The target is phosphoglycolate phosphatase from Desulfoplanes formicivorans.

Target sequence: MRGIIFDCDGVLFDSKEVNRRYYNALRCALGLPELSLAELEYAHMQTVSRALERIIPRDRMQEVHEVRKELSYKDYIPYLKPAEGLYALLDTLRSRGVRMAVNTNRLDTMEVILERFDLSMYFFPVITSARVVFPKPHPEGIHAILRAWKLGREEVRYIGDSKVDEITAIRAGVRFWAYGNEKLMAHRHIADFWTLKNELVREMA

Starting nanobody, numbered sequentially along the chain: QVQLQESGGGLVQAGGSLRLSCAASGSILSADSLTWYRQAPGKQREWVATMQVIEGTAYASSVEGRFTLSRDNAKNTVYLQMNSLKPEDTAVYYCNLMYDLDNYWGQGTQVTVSS

Modelled complex:
């Protein structure tokens, strides 16, 4: 293993509080009650399109788009939390010469977030939706990373938390490690990065 | 099965304006993203602008300040207003809609900017 590719949301960062605040802001603007825990768990595990369809009445979706115009994602960045053990894992991987990259469907906020949390030095390349013609679940982002690293697909692992990531890794022929989602088909399941760090140190010893 | 149809392309003088439309055969309300790409002859297809639900709208640096992305949900249509056009904006413009795990593409509309 010579490289690890990371998704951002649900992997580098716990975005549950961001999602809770964002989706409840939408519902509040429509005069709807806050989401139940079950609804929040569904929304965390799904694409935004599926989440909105579940949590917003079909006949009121137009109103959401008007409310959404007044929301700024930058107001929610402070509620992102780095994953438990992330910095320790990244420091260990860097010290062992393991290359690290990001593959995300985020746009221009990705680099702002990496700078804010002092993570920019760990990752090259950083592939956003603006850097590809075909975002995830298309494997183009993974292919671009493999070219930049001059590595084969067998030499890298892909860490993701969603079905989008699972499909992306399958299409690229890269081994998939699922973070915090036991429902995914993966070569490895990661509970937290403290545990993964310790396992990888033993495997690389 | 969403179908996308671009329109509004044509020949325009440098400094002029055009408004591209992308009409969808179904609702765009739940789309994860709505994107315009362009491809000049002999060049790779390049990203122009995207509207996402969470992050809002972003533009390529080459068009920022000149192009404006918008949508009309009642008409299931996405617009690209292109102002201060330059010869390097000459390309076929493609609309893309991402919904869940699927991507949908239009057939493109030609924009030609003469000096």
């Amino acid at each position: 293993m010579r490289g690890i590719i990371f998704d951002c949301d649900g992997v580098l960062f716990d975005s549950k509080e961001v999602n809770r605040r964002y989706y409840n802001a939408l519902r509040c603007a429509l005069g709807l009650p806050e989401l139940s825990l079950a609804e929040l768990e569904y929304a965390h595990m799904q694409t935004v399109s599926r989440a909105l369809e579940r949590i917003i009445p079909r006949d009121r979706m137009q109103e959401v788009h008007e409310v959404r115009k007044e929301l700024s994602y930058k107001d929610y960045i402070p509620y992102l939390k780095p994953a438990e053990g992330l910095y320790a894992l990244l420091d260990t991987l860097r010290s062992r010469g393991v290359r690290m990259a990001v593959n995300t469907n985020r746009l221009d906020t990705m680099e702002v977030i990496l700078e804010r949390f002092d993570l920019s030095m760990y990752f090259f390349p950083v592939i956003t939706s603006a850097r590809v013609v075909f975002p995830k679940p298309h494997p183009e982002g993974i292919h671009a990373i493999l070219r930049a690293w001059k590595l084969g697909r067998e030499e890298v692992r892909y860490i993701g938390d969603s079905k989008v990531d699972e499909i992306t890794a399958i299409r690229a022929g890269v081994r998939f490690w699922a973070y915090g989602n036991e429902k995914l088909m993966a070569h490895r399941h990661i509970a937290d990065f403290w545990t993964l760090k310790n396992e990888l140190v033993r495997e690389m010893a | 099965q969403v179908q996308l149809q671009e329109s509004g392309g044509g020949l325009v003088q440098a400094g002029g304006s055009l408004r591209l439309s992308c009409a969808a055969s179904g609702s765009i309300l739940s789309a994860d993203s709505l994107t315009w790409y362009r491809q000049a002859p002999g060049k790779q297809r390049e990203w122009v602008a995207t509207m996402q639900v969470i992050e809002g709208t972003a533009y390529a640096s080459s068009v920022e300040g000149r192009f404006t992305l918008s949508r009309d949900n009642a008409k299931n249509t996405v617009y690209l207003q292109m102002n201060s056009l330059k010869p390097e904006d000459t390309a076929v413009y493609y609309c893309n809609l991402m919904y869940d795990l699927d991507n949908y593409w239009g057939q493109g509309t030609q924009v030609t900017v003469s000096s």

All structures and binding effects described here were predicted by computation rather than measured.

Trial 1 combined L29V and D32N in CDR1, and the calculation strongly disfavored the pair. Leu29 had rested against the target's Met61 and Gln62, while Asp32 had hydrogen-bonded to target Ser49 and to the backbone of Val48 and Ser49. The mutant could not be placed reliably on the target. Valine has less reach and asparagine lacks the charge that suits backbone NH groups, so either could have been responsible.

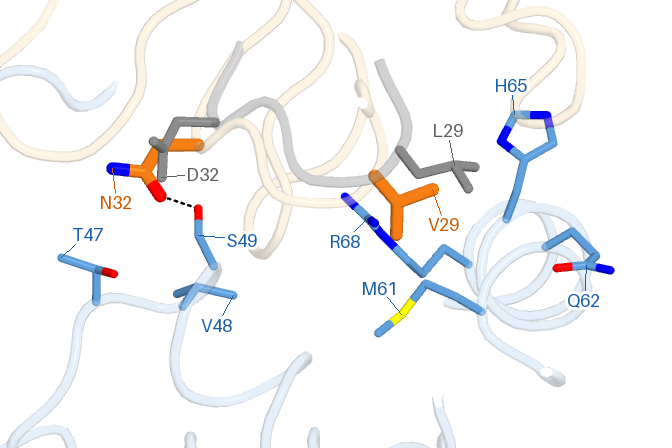
L29V and D32N near target Val48, Ser49, Met61 and Gln62, with old side chains in gray, new ones in orange and target residues in blue. Dashes in these pictures mark polar contacts in a single prediction; the text follows the consensus of the predictions, so the two can differ.

Trial 2, A58P in CDR2, was predicted to be tolerated, scoring level with the starting design. Proline kept alanine's contact with target Leu107 and added Asp108, but the binder's Gln52 lost its hydrogen bond to the backbone of target Asn105, and its Glu55 stopped packing against target Arg106. Gains and losses may have cancelled, and the mutation was not kept.

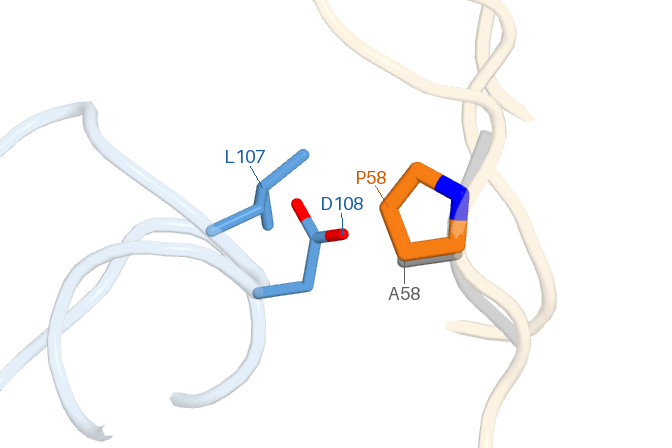
A58P beside target Leu107 and Asp108.

In trial 3, L29E scored below the running best, still the starting design. Glutamate lay against target Met61 and Gln62 as leucine had, but the backbone hydrogen bond to target His65 disappeared. A charged group was probably a poorer partner for the greasy methionine.

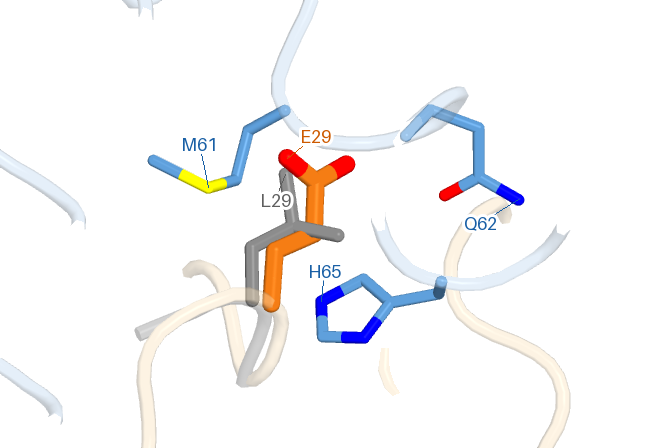
L29E with target Met61, Gln62 and His65.

Trial 4 made D100E in CDR3, which was expected to reduce affinity sharply. Asp100 had formed a salt bridge with target Arg50, a hydrogen bond with Thr47 and, through its backbone, another with Ser49. The glutamate variant gave no dependable model of the complex. Since the charge was unchanged, the extra methylene presumably made the side chain too long for this arrangement.

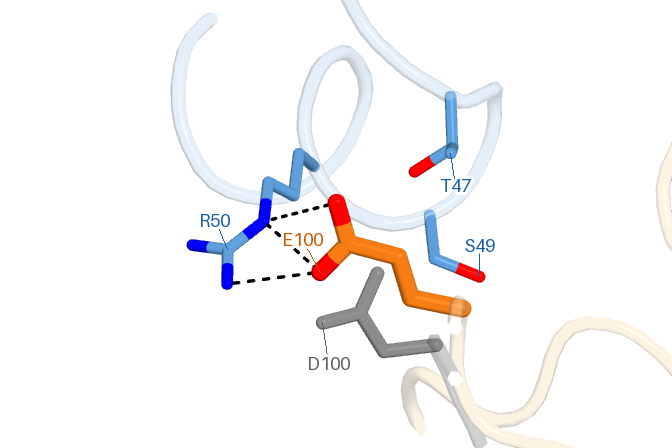
D100E near target Thr47, Ser49 and Arg50.

Y99L, in trial 5, was predicted to be damaging. This CDR3 tyrosine had lain against Ser49, Arg50 and Glu53 on a target helix and hydrogen-bonded to the two charged residues. Leucine only grazed Ser49, and the binder's Leu29 and Asn73 also lost hydrogen bonds further away. A shorter, purely nonpolar side chain seemed ill suited to this polar surface.

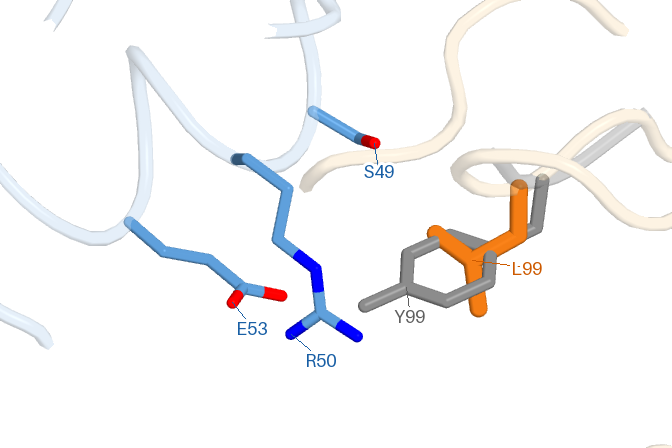
Y99L with target Ser49, Arg50 and Glu53.

Trial 6 tried Y99K at the same position, and it too scored below the running best. No binding orientation emerged with confidence. Lysine might in principle pair with target Glu53, but it would bring a positive charge near Arg50 and, like leucine, lacked tyrosine's ring and hydroxyl.

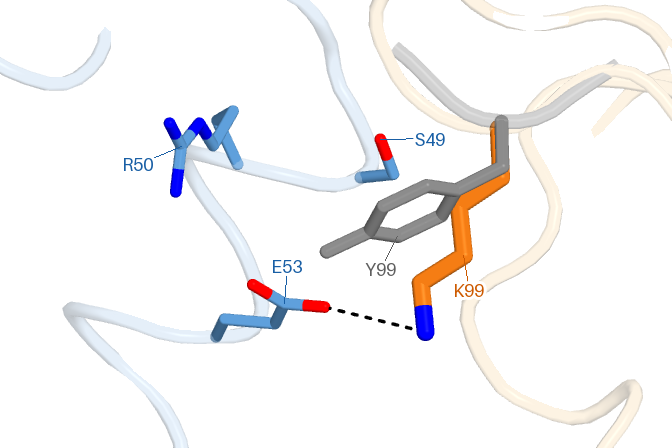
Y99K near target Ser49, Arg50 and Glu53.

The calculation disfavored trial 7, which paired Q52L in CDR2 with N103F in CDR3. Gln52 had packed against target Leu107 and hydrogen-bonded to the backbone of Asn105, whereas the binder's Asn103 had only brushed target Pro135. Leucine cannot supply a side-chain hydrogen bond, but the mutant's placement was uncertain and the two effects could not be separated.

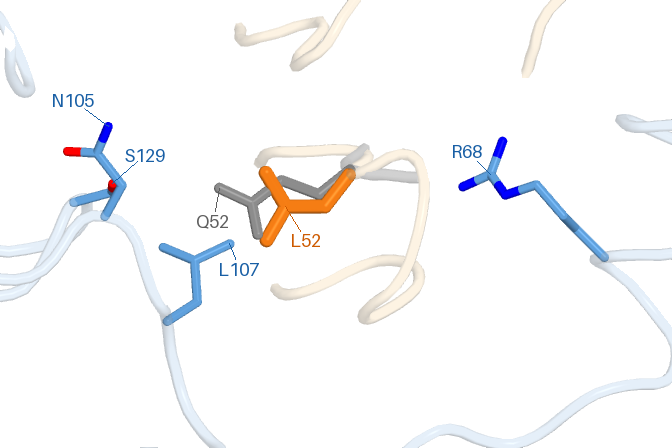
Q52L near target Arg68, Asn105 and Leu107.

Trial 8 brought I54V and A58R together in CDR2 and was expected to reduce affinity. Ile54 had touched the target's Tyr22, Val48 and Tyr73, and the shorter valine no longer reached Tyr22. Arg58 retained the contact with target Leu107 but came close to the like charge of Lys74. Lost packing, repulsion or both could explain the result.

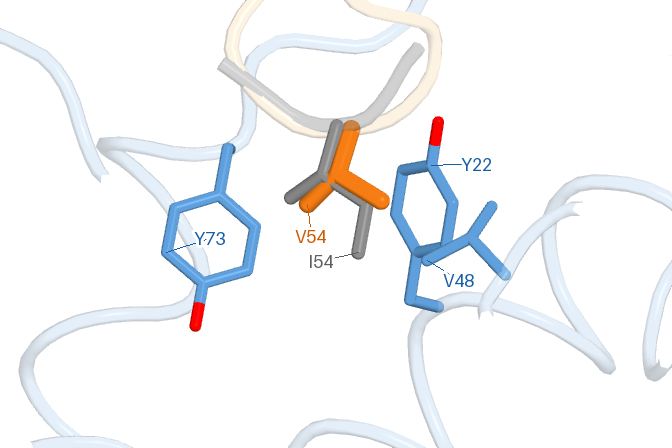
I54V among target Tyr22, Val48 and Tyr73.

In trial 9, D32R scored far below the running best. In place of aspartate's hydrogen bonds to target Val48 and Ser49, the calculation found no trustworthy interface. A long, positive side chain was probably a poor substitute for a compact acceptor held against the target's backbone.

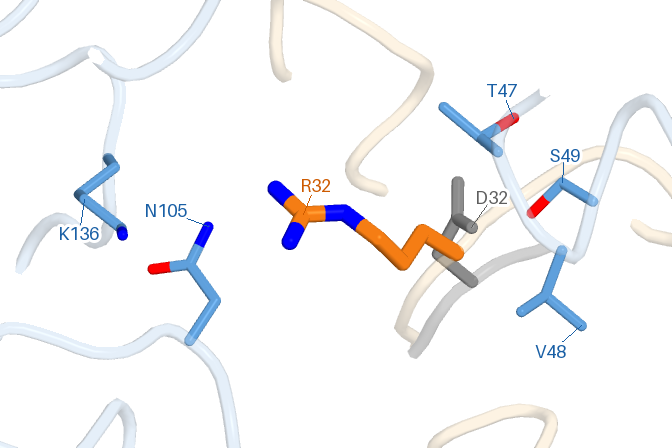
D32R near target Thr47, Val48, Ser49 and Lys136.

V53S and I54G, made together in trial 10, were predicted to be severely damaging. The binder's Val53 had packed against target Val48, Leu52 and Arg68, next to Ile54 and its tyrosine partners. The mutant could not be positioned with confidence, plausibly because serine and glycine stripped this part of CDR2 of its hydrophobic bulk and loosened the loop.

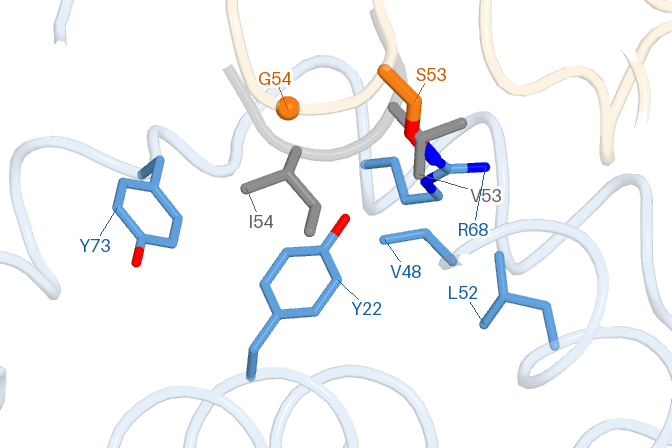
V53S and I54G near target Tyr22, Val48, Leu52, Arg68 and Tyr73.

Trial 11, S30N in CDR1, was predicted to be advantageous. Serine had engaged only target Glu53. Asparagine kept that hydrogen bond, added one to the backbone of target Ser49 and packed against Ser49 and Met61. The longer amide, able both to donate and to accept, apparently outweighed a lost contact between the binder's Leu101 and target Ile167. This design became the running best.

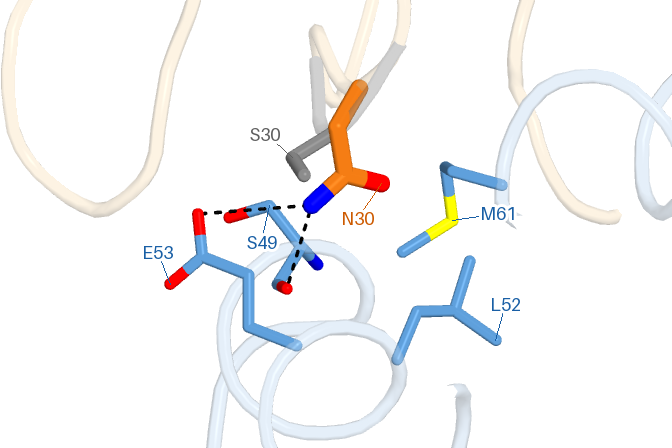
S30N with target Ser49, Glu53 and Met61.

In trial 12, D100N scored below the new running best. Asparagine preserved the hydrogen bonds to target Thr47 and Ser49 but could not form the salt bridge with Arg50, and the binder's Tyr99 also lost its hold on that arginine. Taken with D100E, this suggested that both the charge and the length of aspartate mattered.

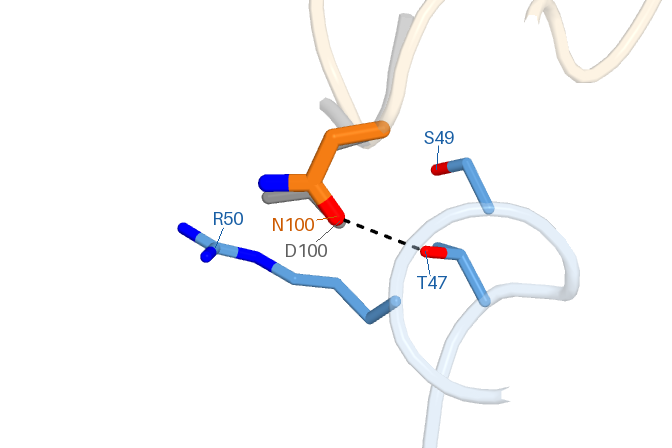
D100N with target Thr47, Ser49 and Arg50.

Trial 13 combined I54F and Y99W, a pair the calculation disfavored. Phe54 touched the same target residues as isoleucine had. Trp99 stayed against target Ser49 and Glu53 but lost the packing on Arg50 and tyrosine's hydrogen bonds. That matched the other losses at position 99, although a cost from phenylalanine could not be excluded.

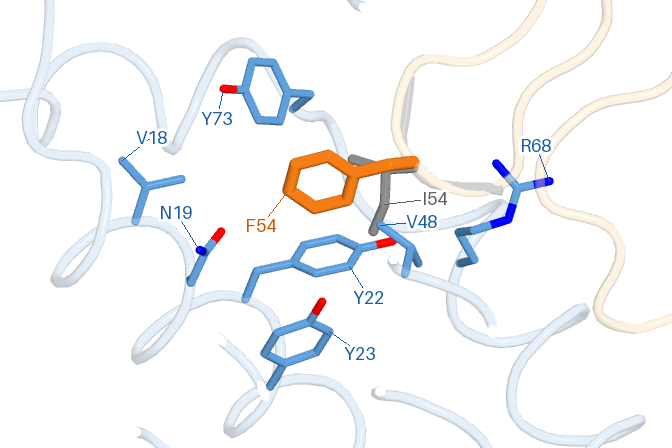
I54F among target Tyr22, Val48 and Tyr73.

V53I, in trial 14, was expected to enhance affinity. In the running best, Val53 had packed against target Val48 and Arg68. Isoleucine packed against Val48 and Leu52 instead, keeping the backbone hydrogen bond to Arg68. Its extra carbon probably filled this hydrophobic patch more fully, and the mutation was carried forward with S30N.

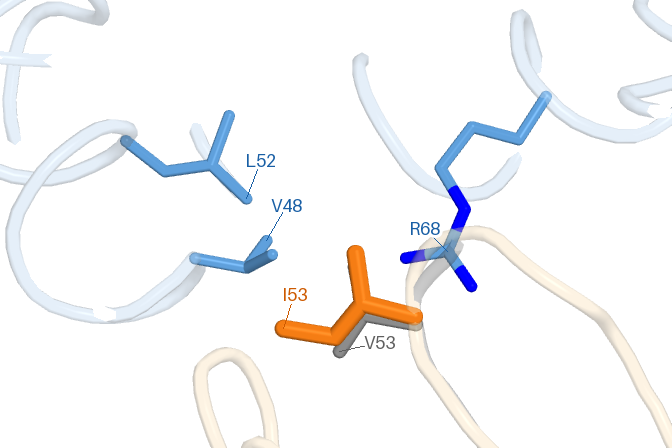
V53I with target Val48, Leu52 and Arg68.

Trial 15 made A58P and L101Y together and scored above the running best, so both were kept. Pro58 again touched target Leu107 and Asp108. In CDR3, Tyr101 retained leucine's contact with target Val164 and extended to Thr47. The binder's Trp47 and Glu55 gained packing on target Leu107 and Tyr73 respectively, while its Glu55 and Asp100 lost hydrogen bonds involving backbone. The earlier neutral result for A58P hinted that the larger tyrosine helped, but L101Y was never tried alone.

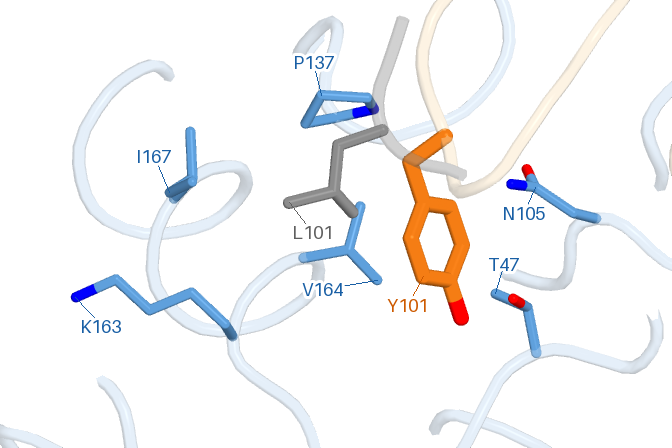
L101Y near target Thr47, Val164 and Ile167.

The best design overall carried S30N, V53I, A58P and L101Y. It scored far above the start, with a confidently modelled interface.

Final sequence: QVQLQESGGGLVQAGGSLRLSCAASGSILNADSLTWYRQAPGKQREWVATMQIIEGTPYASSVEGRFTLSRDNAKNTVYLQMNSLKPEDTAVYYCNLMYDYDNYWGQGTQVTVSS

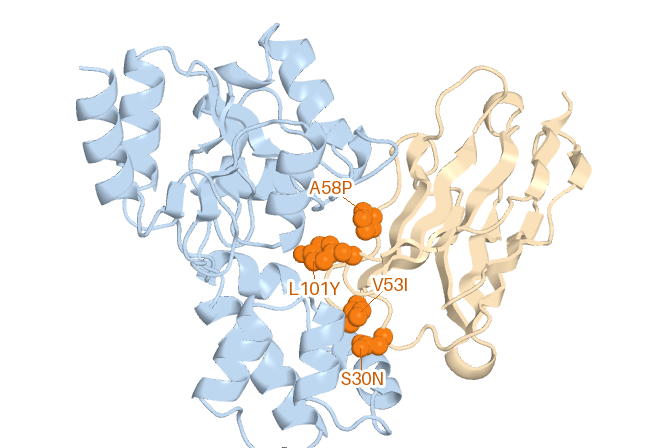
The final complex, with the target in pale blue, the binder in pale orange and side chains that differ from the start as orange spheres.

The predictions favored a binder that surrounded the target's Thr47 to Glu53 stretch with closely fitted polar groups: asparagine at binder position 30, aspartate at 32, tyrosine at 99 and aspartate at 100 to pair with target Arg50. They also favored hydrophobic side chains beside this network, with leucine at 29 against target Met61 and isoleucines at 53 and 54 against target Val48, Leu52, Tyr22 and Tyr73. Proline at 58 near target Leu107 and tyrosine at 101 near Val164 were favored as a pair. The changes to avoid, by these calculations, were a negative charge at 29, arginine at 32, lengthening or neutralizing Asp100, and replacing Tyr99. Shrinking the side chains at 53 and 54 also looked unfavorable, though it was tried only in combined mutations.